# Fitting a helical minibinder to an MmcQ-like protein

The binder covers a patch of strands and loops on an MmcQ-like protein from Aeromicrobium. One loop presents a proline and a phenylalanine, and another a run of tyrosine, histidine, methionine, asparagine and lysine. The strands add valines, lysines and a tryptophan.

Target sequence: MTDVHAVCLALPGASLTFPFGEETAVFKVGGKVFAITAAESPTHVTLKAEPEEVTGLVDTYESVARGYHMNKKHWITVQVDGALPAGLVEELVEDSYDLVVDNLPARDRP

Starting binder, 82 residues: SEAEADAKEMQSIIELVTKLAAKQGEGDKMKAVAQEAVKTGKTEKFEEFAKSLMKVLKPVDAELMEDMSEGFVALVKKKAAQ

Computed backbone of the complex, before any changes:
């Protein structure tokens, strides 16, 4: 089973914050959010994606939904329950990170 | 069902923003504004709710404020139309 916290923290310049209190982990790079999940024993992770990618993922995988509590055009929520193809959760985390980094000013990129 | 999932998400968001608003002394107001928007389905009430939501969210996390408030307002409008 994917360790979502470890995957997020391994990414360059990633930081962990708790803006809503101790139950919700918010991962940032360059001051921008790329992942939101439970602080302990996460069963899902909310990630940024391009709108056309959001549509395709939600249509393809029952374990992927439009972003919980977030703009549903730009965010997905992924269940980390082992039903997805191996490595897909990790890939989606990395894709979210890369999307956020690509939109940072060059000086703020890790 | 989708309608049941939307209702649970809406309740979760109302609880979250009410708790955050309470730290600012505005908890009862935030809950009332959210409930009125859902009850009436009126554009003016959604606009009032959106303003209140952004005011509560901005000091918590300004980076997420716009995406969260857009998502929440869209969900409330969808539920009110059902």
């Amino acid at each position: 089973m994917t360790d979502v916290h470890a995957v997020c923290l391994a990414l360059p310049g990633a930081s962990l914050t708790f803006p809503f209190g101790e139950e919700t982990a918010v991962f940032k790079v360059g001051g921008k959010v790329f992942a939101i999940t439970a602080a302990e024993s996460p069963t899902h992770v909310t990630l940024k994606a391009e709108p056309e990618e959001v549509t395709g993922l939600v249509d393809t995988y029952e374990s992927v939904a439009r972003g919980y509590h977030m703009n549903k055009k730009h965010w997905i929520t992924v269940q980390v329950d082992g039903a997805l193809p191996a490595g897909l959760v990790e890939e989606l985390v990395e894709d979210s990170y890369d999307l956020v980094v690509d939109n940072l000013p060059a000086r703020d990129r890790p | 069902s989708e309608a049941e999932a939307d209702a649970k998400e809406m309740q979760s968001i109302i609880e979250l923003v009410t708790k955050l608003a309470a730290k600012q002394g505005e908890g009862d107001k935030m809950k009332a504004v959210a409930q009125e928007a859902v009850k009436t389905g009126k554009t003016e009430k959604f606009e009032e709710f959106a303003k209140s939501l952004m005011k509560v969210l901005k000091p918590v996390d300004a980076e997420l404020m716009e995406d969260m408030s857009e998502g929440f307002v869209a969900l409330v409008k969808k539920k009110a139309a059902q």

In the binder's first helix, Glu9, Ser12 and Ile13 meet the target loop around His69, while Leu20 rests on the target's Phe20. In its fourth helix, Leu64 and Met68 lie against the target's Phe20 and Met70, flanked by acidic binder residues.

All structures and binding outcomes here are computed, with none measured by experiment. Each round edits the reference, meaning the best design so far.

## Round 1: Val60 to Lys

Changing the binder's Val60 to Lys is predicted to be tolerated, with about the same rank. This fourth-helix position trades contact with the target's Pro19 for packing and a backbone hydrogen bond with its Lys28. Other contacts come and go with no evident net benefit, and the reference keeps valine.

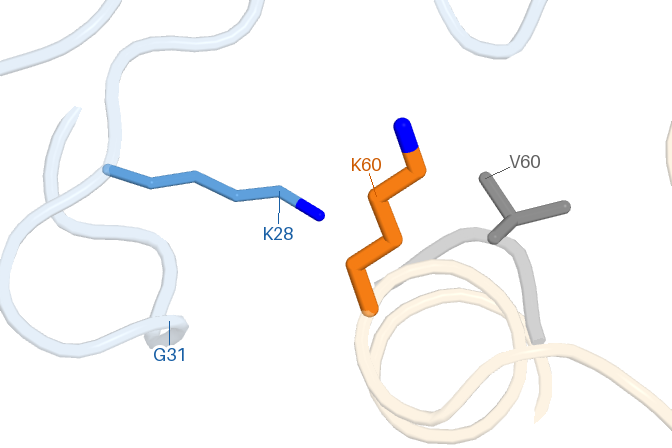
Val60 to Lys near target Lys28 and Gly31, with the old binder laid onto the new pose, the old side chain gray, the new one orange and target residues blue. In every panel, a dashed line is a polar contact in that particular model; the discussion ignores those that don't recur across predictions.

## Round 2: Glu9 to Gln

With Glu9 changed to Gln, the binder ranks far lower. The glutamate lies against target Tyr68, hydrogen-bonds to the backbone of target His69 and forms a salt bridge with target Lys72. The variant cannot be placed reliably on the target. Glutamine has nearly the same shape but no charge, which suggests that the charge matters. Glu9 stays.

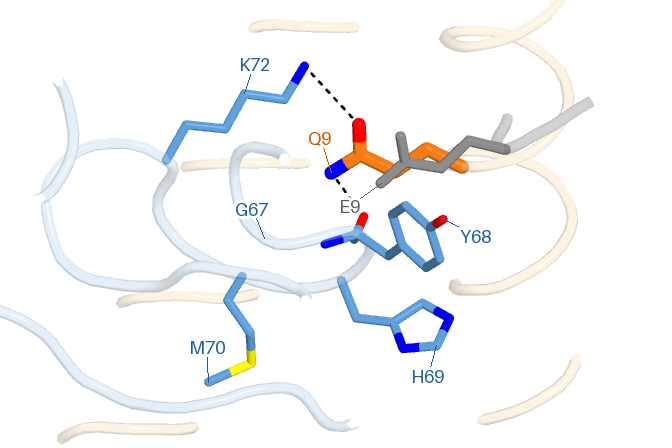
Glu9 to Gln beside target Tyr68, His69 and Lys72.

## Round 3: Met68 to Tyr

Editing the binder's Met68 to Tyr is predicted to be severely damaging. Methionine fits its flexible, nonpolar chain against the target's Phe20 and Met70, whereas the tyrosine variant has no convincing bound arrangement. A rigid ring with a polar tip may be hard to accommodate here, and the edit is dropped.

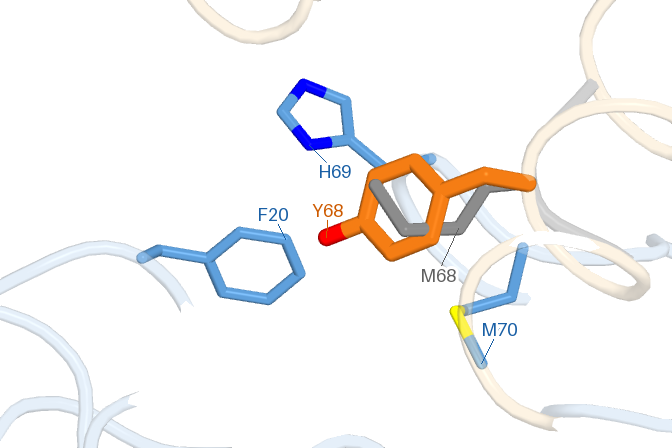
Met68 to Tyr with target Phe20, His69 and Met70.

## Round 4: Gly71 to Phe

The binder with Gly71 changed to Phe comes out far behind in the prediction. This fourth-helix glycine only grazes the target's Met70 and Asn71. With phenylalanine the binder's placement becomes uncertain, perhaps because the ring crowds the loop. The reference is unchanged.

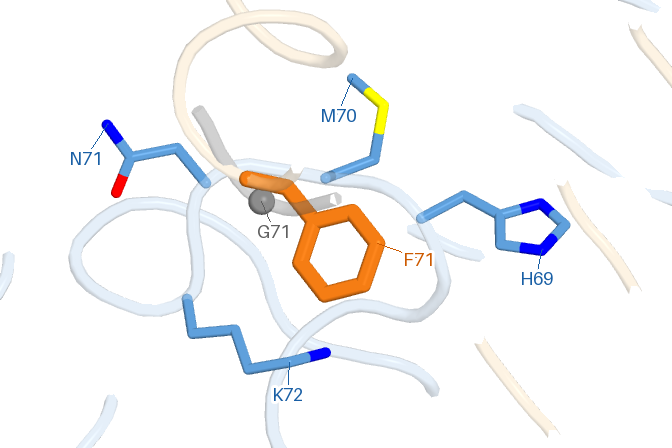
Gly71 to Phe beside the target loop from His69 to Lys72.

## Round 5: Met68 to Gln

Changing Met68 to Gln makes the design much less likely to bind, by the model. No dependable complex emerges. Glutamine roughly matches methionine in length, so the probable trouble is a polar amide where the target's Phe20 and Met70 had a nonpolar partner. Methionine is retained.

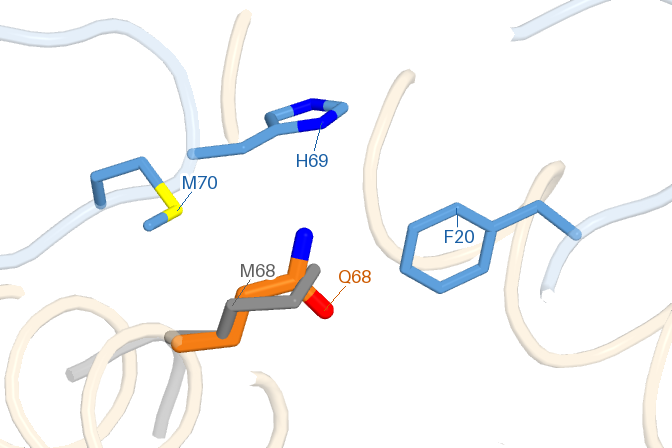
Met68 to Gln among target Phe20, His69 and Met70.

## Round 6: Gly71 to Asn

With Gly71 changed to Asn, the binder ranks far higher. Where glycine hardly reached the target, asparagine hydrogen-bonds to the backbone of target His69 and lies against that residue and the neighboring Met70. A compact amide plausibly suits a loop with exposed peptide groups.

Nearby contacts shift as well: binder Glu63 gains target Val33 and binder Met65 gains target Phe20, while binder Asp67 loses its backbone bond to the target's Asn71. This design becomes the reference.

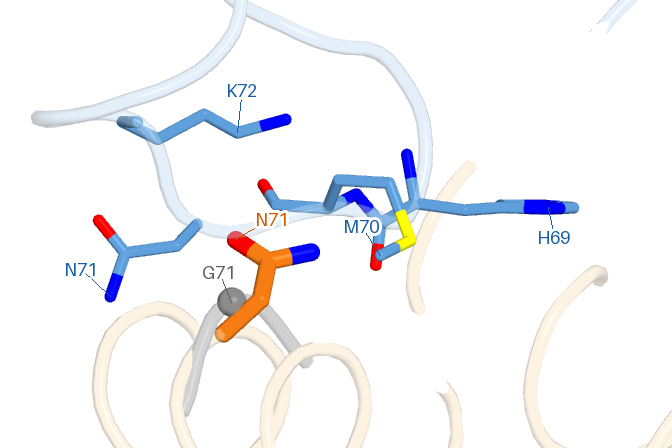
Gly71 to Asn with target His69, Met70, Asn71 and Lys72.

## Round 7: Met68 to Asn

The edit of binder Met68 to Asn underperforms badly in silico. In the reference, methionine touches the target's Phe20, but the variant has no trustworthy placement. Asparagine is both shorter and more polar, and probably cannot supply that nonpolar contact. The edit is discarded.

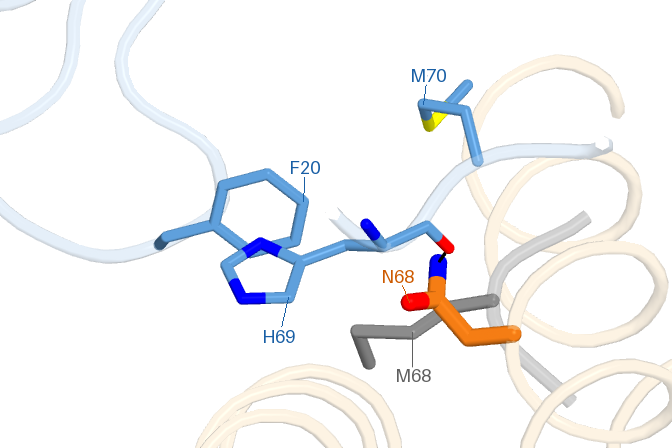
Met68 to Asn near target Phe20, His69 and Met70.

## Round 8: Asn71 to Leu

Changing the binder's Asn71 to Leu puts it far behind in the prediction. The asparagine bonds to the backbone of target His69, and with leucine the model finds no reliable complex. The side chains are similar in size, so hydrogen bonding seems to matter more here than filling space. Asparagine stays.

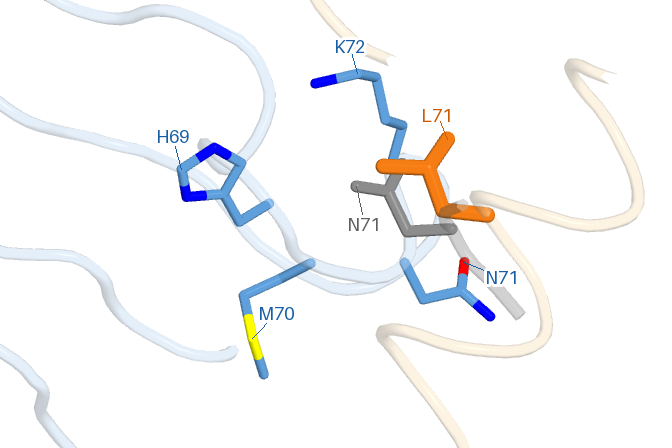
Asn71 to Leu alongside target residues His69 to Lys72.

## Round 9: Leu16 to Asn

A much lower rank follows the edit of binder Leu16 to Asn. In the reference, this first-helix leucine leans on the target's Phe20. Asparagine gives up that contact and merely brushes the target's His69. Lost nonpolar cover for the phenyl ring is a likely cause, and leucine is kept.

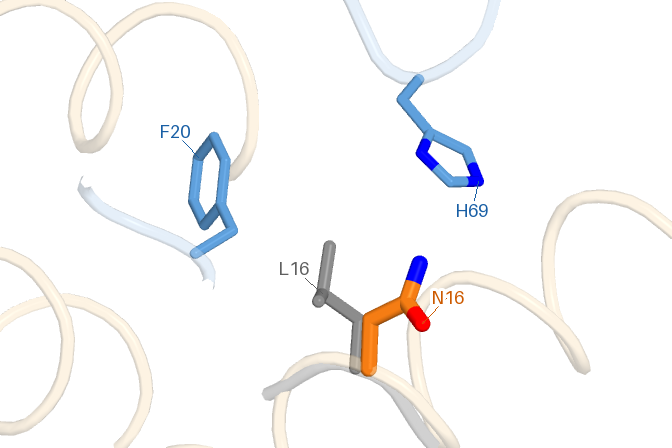
Leu16 to Asn with target Phe20 and His69.

## Round 10: Ser12 to Gln

Editing the binder's Ser12 to Gln is predicted to be highly damaging. Serine hydrogen-bonds to the target's Tyr68 and His69. Glutamine still touches the histidine but makes neither bond, and binder Glu9 loses its packing against the tyrosine. The longer chain may overshoot partners that a short hydroxyl reaches. Ser12 remains.

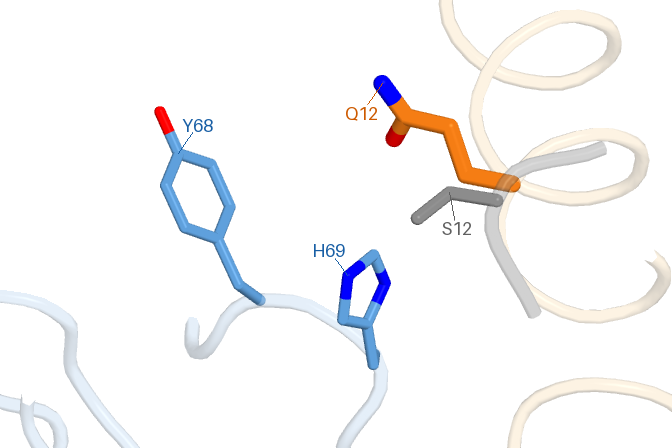
Ser12 to Gln beside target Tyr68 and His69.

## Round 11: Leu64 to Val

Shortening the binder's Leu64 to Val leaves it far less likely to bind, by the model. Leucine spans the target's Pro19, Phe20, Val26, Val33 and Met70, of which valine keeps only Phe20 and Met70. Hydrophobic character alone seems insufficient without the length to reach the strands. The reference keeps leucine.

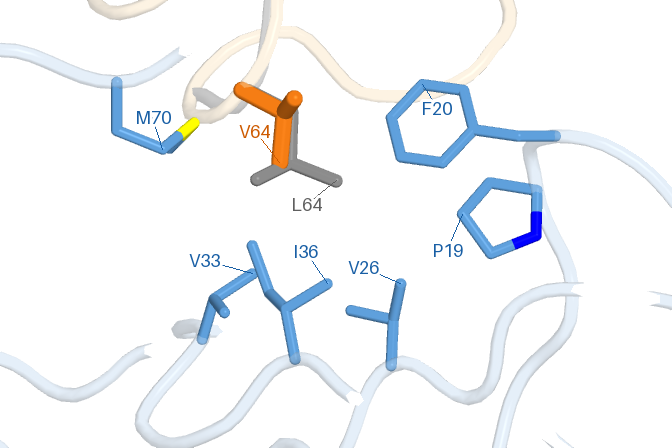
Leu64 to Val among target Pro19, Phe20, Val26, Val33, Ile36 and Met70.

## Round 12: Glu66 to Lys

The binder with Glu66 changed to Lys comes out far ahead in the prediction. Neither residue makes lasting contact with the target from this fourth-helix position, so direct contacts do not explain the result.

Elsewhere, binder Lys19 gains packing and a hydrogen bond to the backbone at target Phe20, and binder Leu16 reaches target His69, although binder Ser12 loses its bond to target Tyr68. Reversing a charge in an acidic stretch might ease repulsion within the helix, but that is conjecture. Lys66 joins Asn71 in the reference.

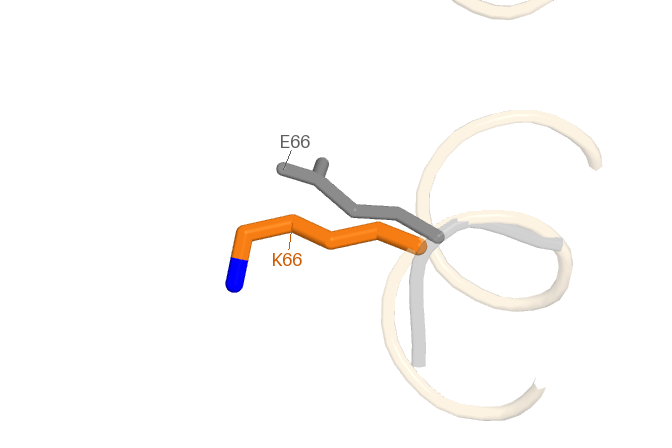
Glu66 to Lys, with no target residue close enough to be drawn.

## Round 13: Ser12 to Arg

Changing binder Ser12 to Arg underperforms by a wide margin in silico. Arginine keeps contact with the target's His69 but lacks serine's hydrogen bond to it, and binder Glu9 again loses its packing with target Tyr68. A new salt bridge from binder Glu63 to target Lys48 evidently does not compensate. As with glutamine, length is the likely problem, and serine stays.

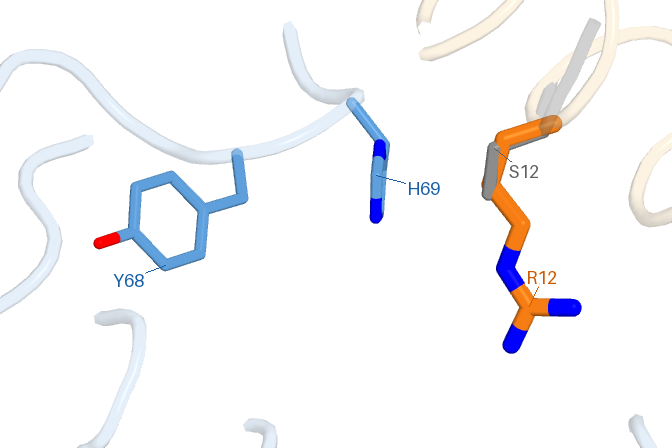
Ser12 to Arg near target Tyr68 and His69.

## Round 14: Leu75 to Lys

With Leu75 changed to Lys, the binder ranks much lower. This fourth-helix leucine has no persistent target contact, but lysine brings a positive charge close to the target's Lys72. Repulsion may unsettle the interface, since binder Ser12 and Leu16 also lose their packing against target His69. The edit is not kept.

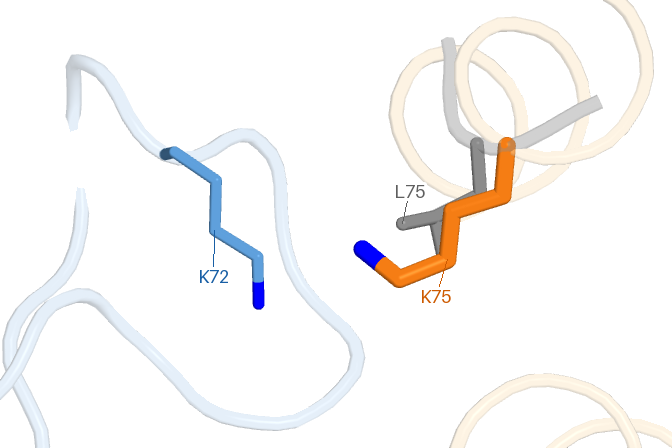
Leu75 to Lys with target Lys72.

## Round 15: Asp67 to Arg

The edit of binder Asp67 to Arg is predicted to be strongly damaging. From the fourth helix, aspartate lies against the target's Met70 and Asn71, bonding backbone to backbone with the latter. The variant cannot be positioned with confidence. Arginine's bulk, or its charge near the target's lysines, could be responsible. The reference stands.

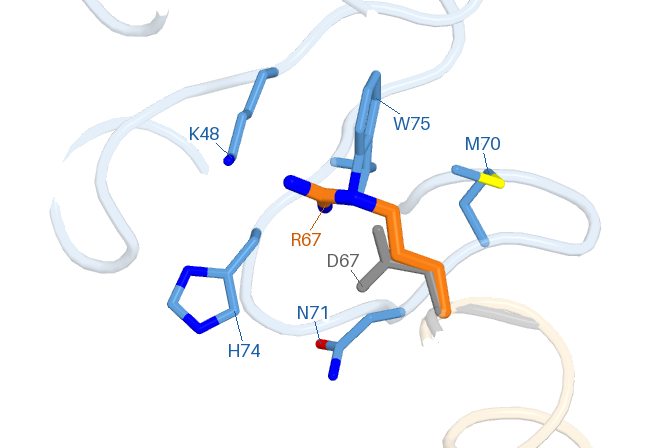
Asp67 to Arg, with the variant laid onto the earlier design's pose, near target Lys48, Met70, Asn71, His74 and Trp75.

## Round 16: Asn71 to Gly

Returning the binder's Asn71 to Gly sets it far behind in the prediction. Asparagine now bonds to the backbone of the target's His69 and Met70 and touches its Lys72, while glycine scarcely meets the loop. Binder Lys19 also loses its hold on target Phe20. Asparagine thus appears to matter even with Lys66 in the binder, and it is retained.

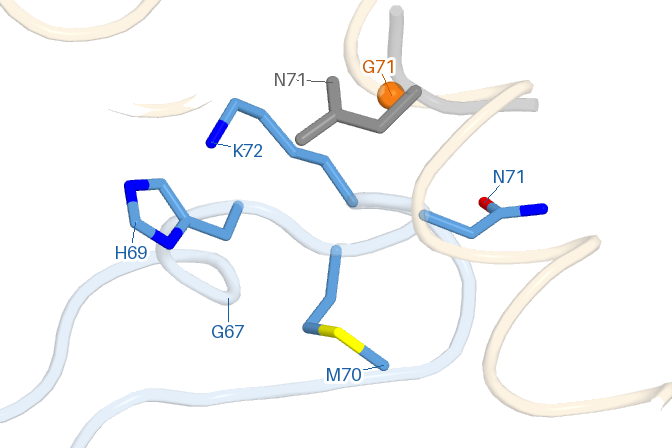
Asn71 to Gly beside target Gly67, His69, Met70, Asn71 and Lys72.

## Round 17: Asp67 to Ser

The edit of binder Asp67 to Ser is predicted to be advantageous. Serine preserves the contact with target Met70 and the backbone pairing with target Asn71, and adds a hydrogen bond to that asparagine's backbone. Taken with the arginine result, this suggests that a small polar side chain fits well and a negative charge is unnecessary. Ser67 enters the reference.

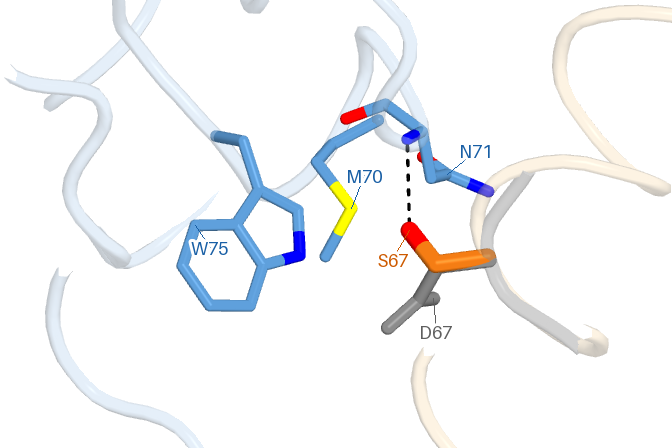
Asp67 to Ser with target Met70, Asn71 and Trp75.

## Round 18: Glu63 to Asp

Changing the binder's Glu63 to Asp leaves it about level in the prediction. From the fourth helix, either acid touches the target's Lys32 and Val33 and bonds to the valine's backbone, which may explain why length makes little difference. New contacts from binder Pro59 and Val60 to target Gly31 bring no clear gain, and glutamate stays.

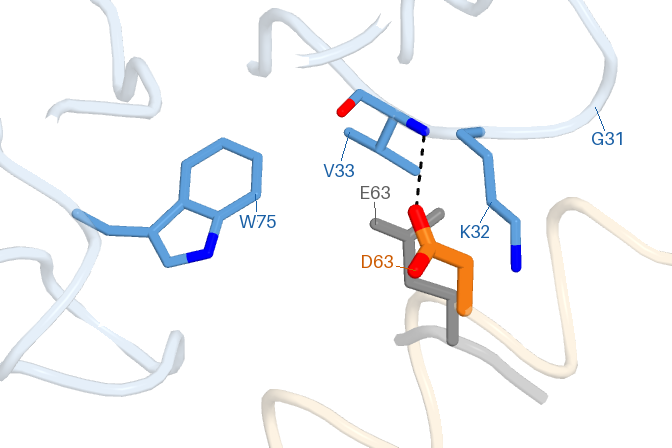
Glu63 to Asp near target Gly31, Lys32, Val33 and Trp75.

## The resulting design: Glu66 to Lys, Asp67 to Ser and Gly71 to Asn

The best design is the reference from round 17. It ranks far higher than the starting binder, and its interface is predicted with confidence.

Final sequence: SEAEADAKEMQSIIELVTKLAAKQGEGDKMKAVAQEAVKTGKTEKFEEFAKSLMKVLKPVDAELMKSMSENFVALVKKKAAQ

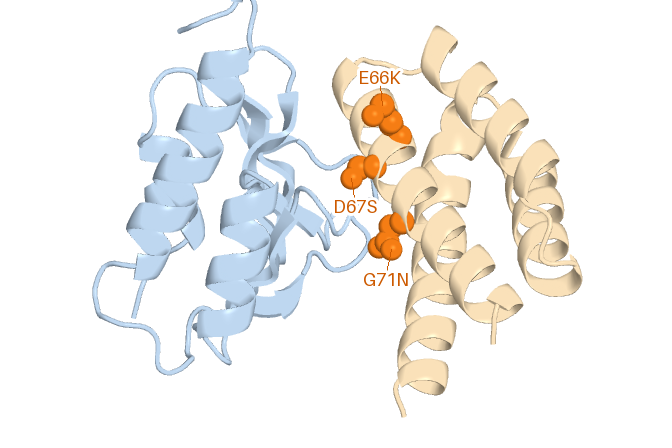
The whole final complex, with the target pale blue, the binder pale orange and the side chains that differ from the start as orange spheres.

## What the target asks of a binder

The predictions favor nonpolar cover for the target's Phe20 and Met70. On the binder, this means leucine at 16, leucine rather than valine at 64, and methionine at 68, where tyrosine, glutamine and asparagine all rank far lower.

Along the target loop from Tyr68 to Lys72, they favor closely fitted polar groups: the binder's charged Glu9, small Ser12 and Ser67, and an asparagine at 71 that bonds to the loop's backbone. Away from direct contact, lysine is preferred to glutamate at binder position 66, for uncertain reasons. Binder positions 60 and 63 tolerate the edits tried.

By the model, a binder should avoid polar side chains at 16 and 68, long ones at 12 and 67, glycine or bulky nonpolar residues at 71, and a positive charge at 75 beside the target's Lys72.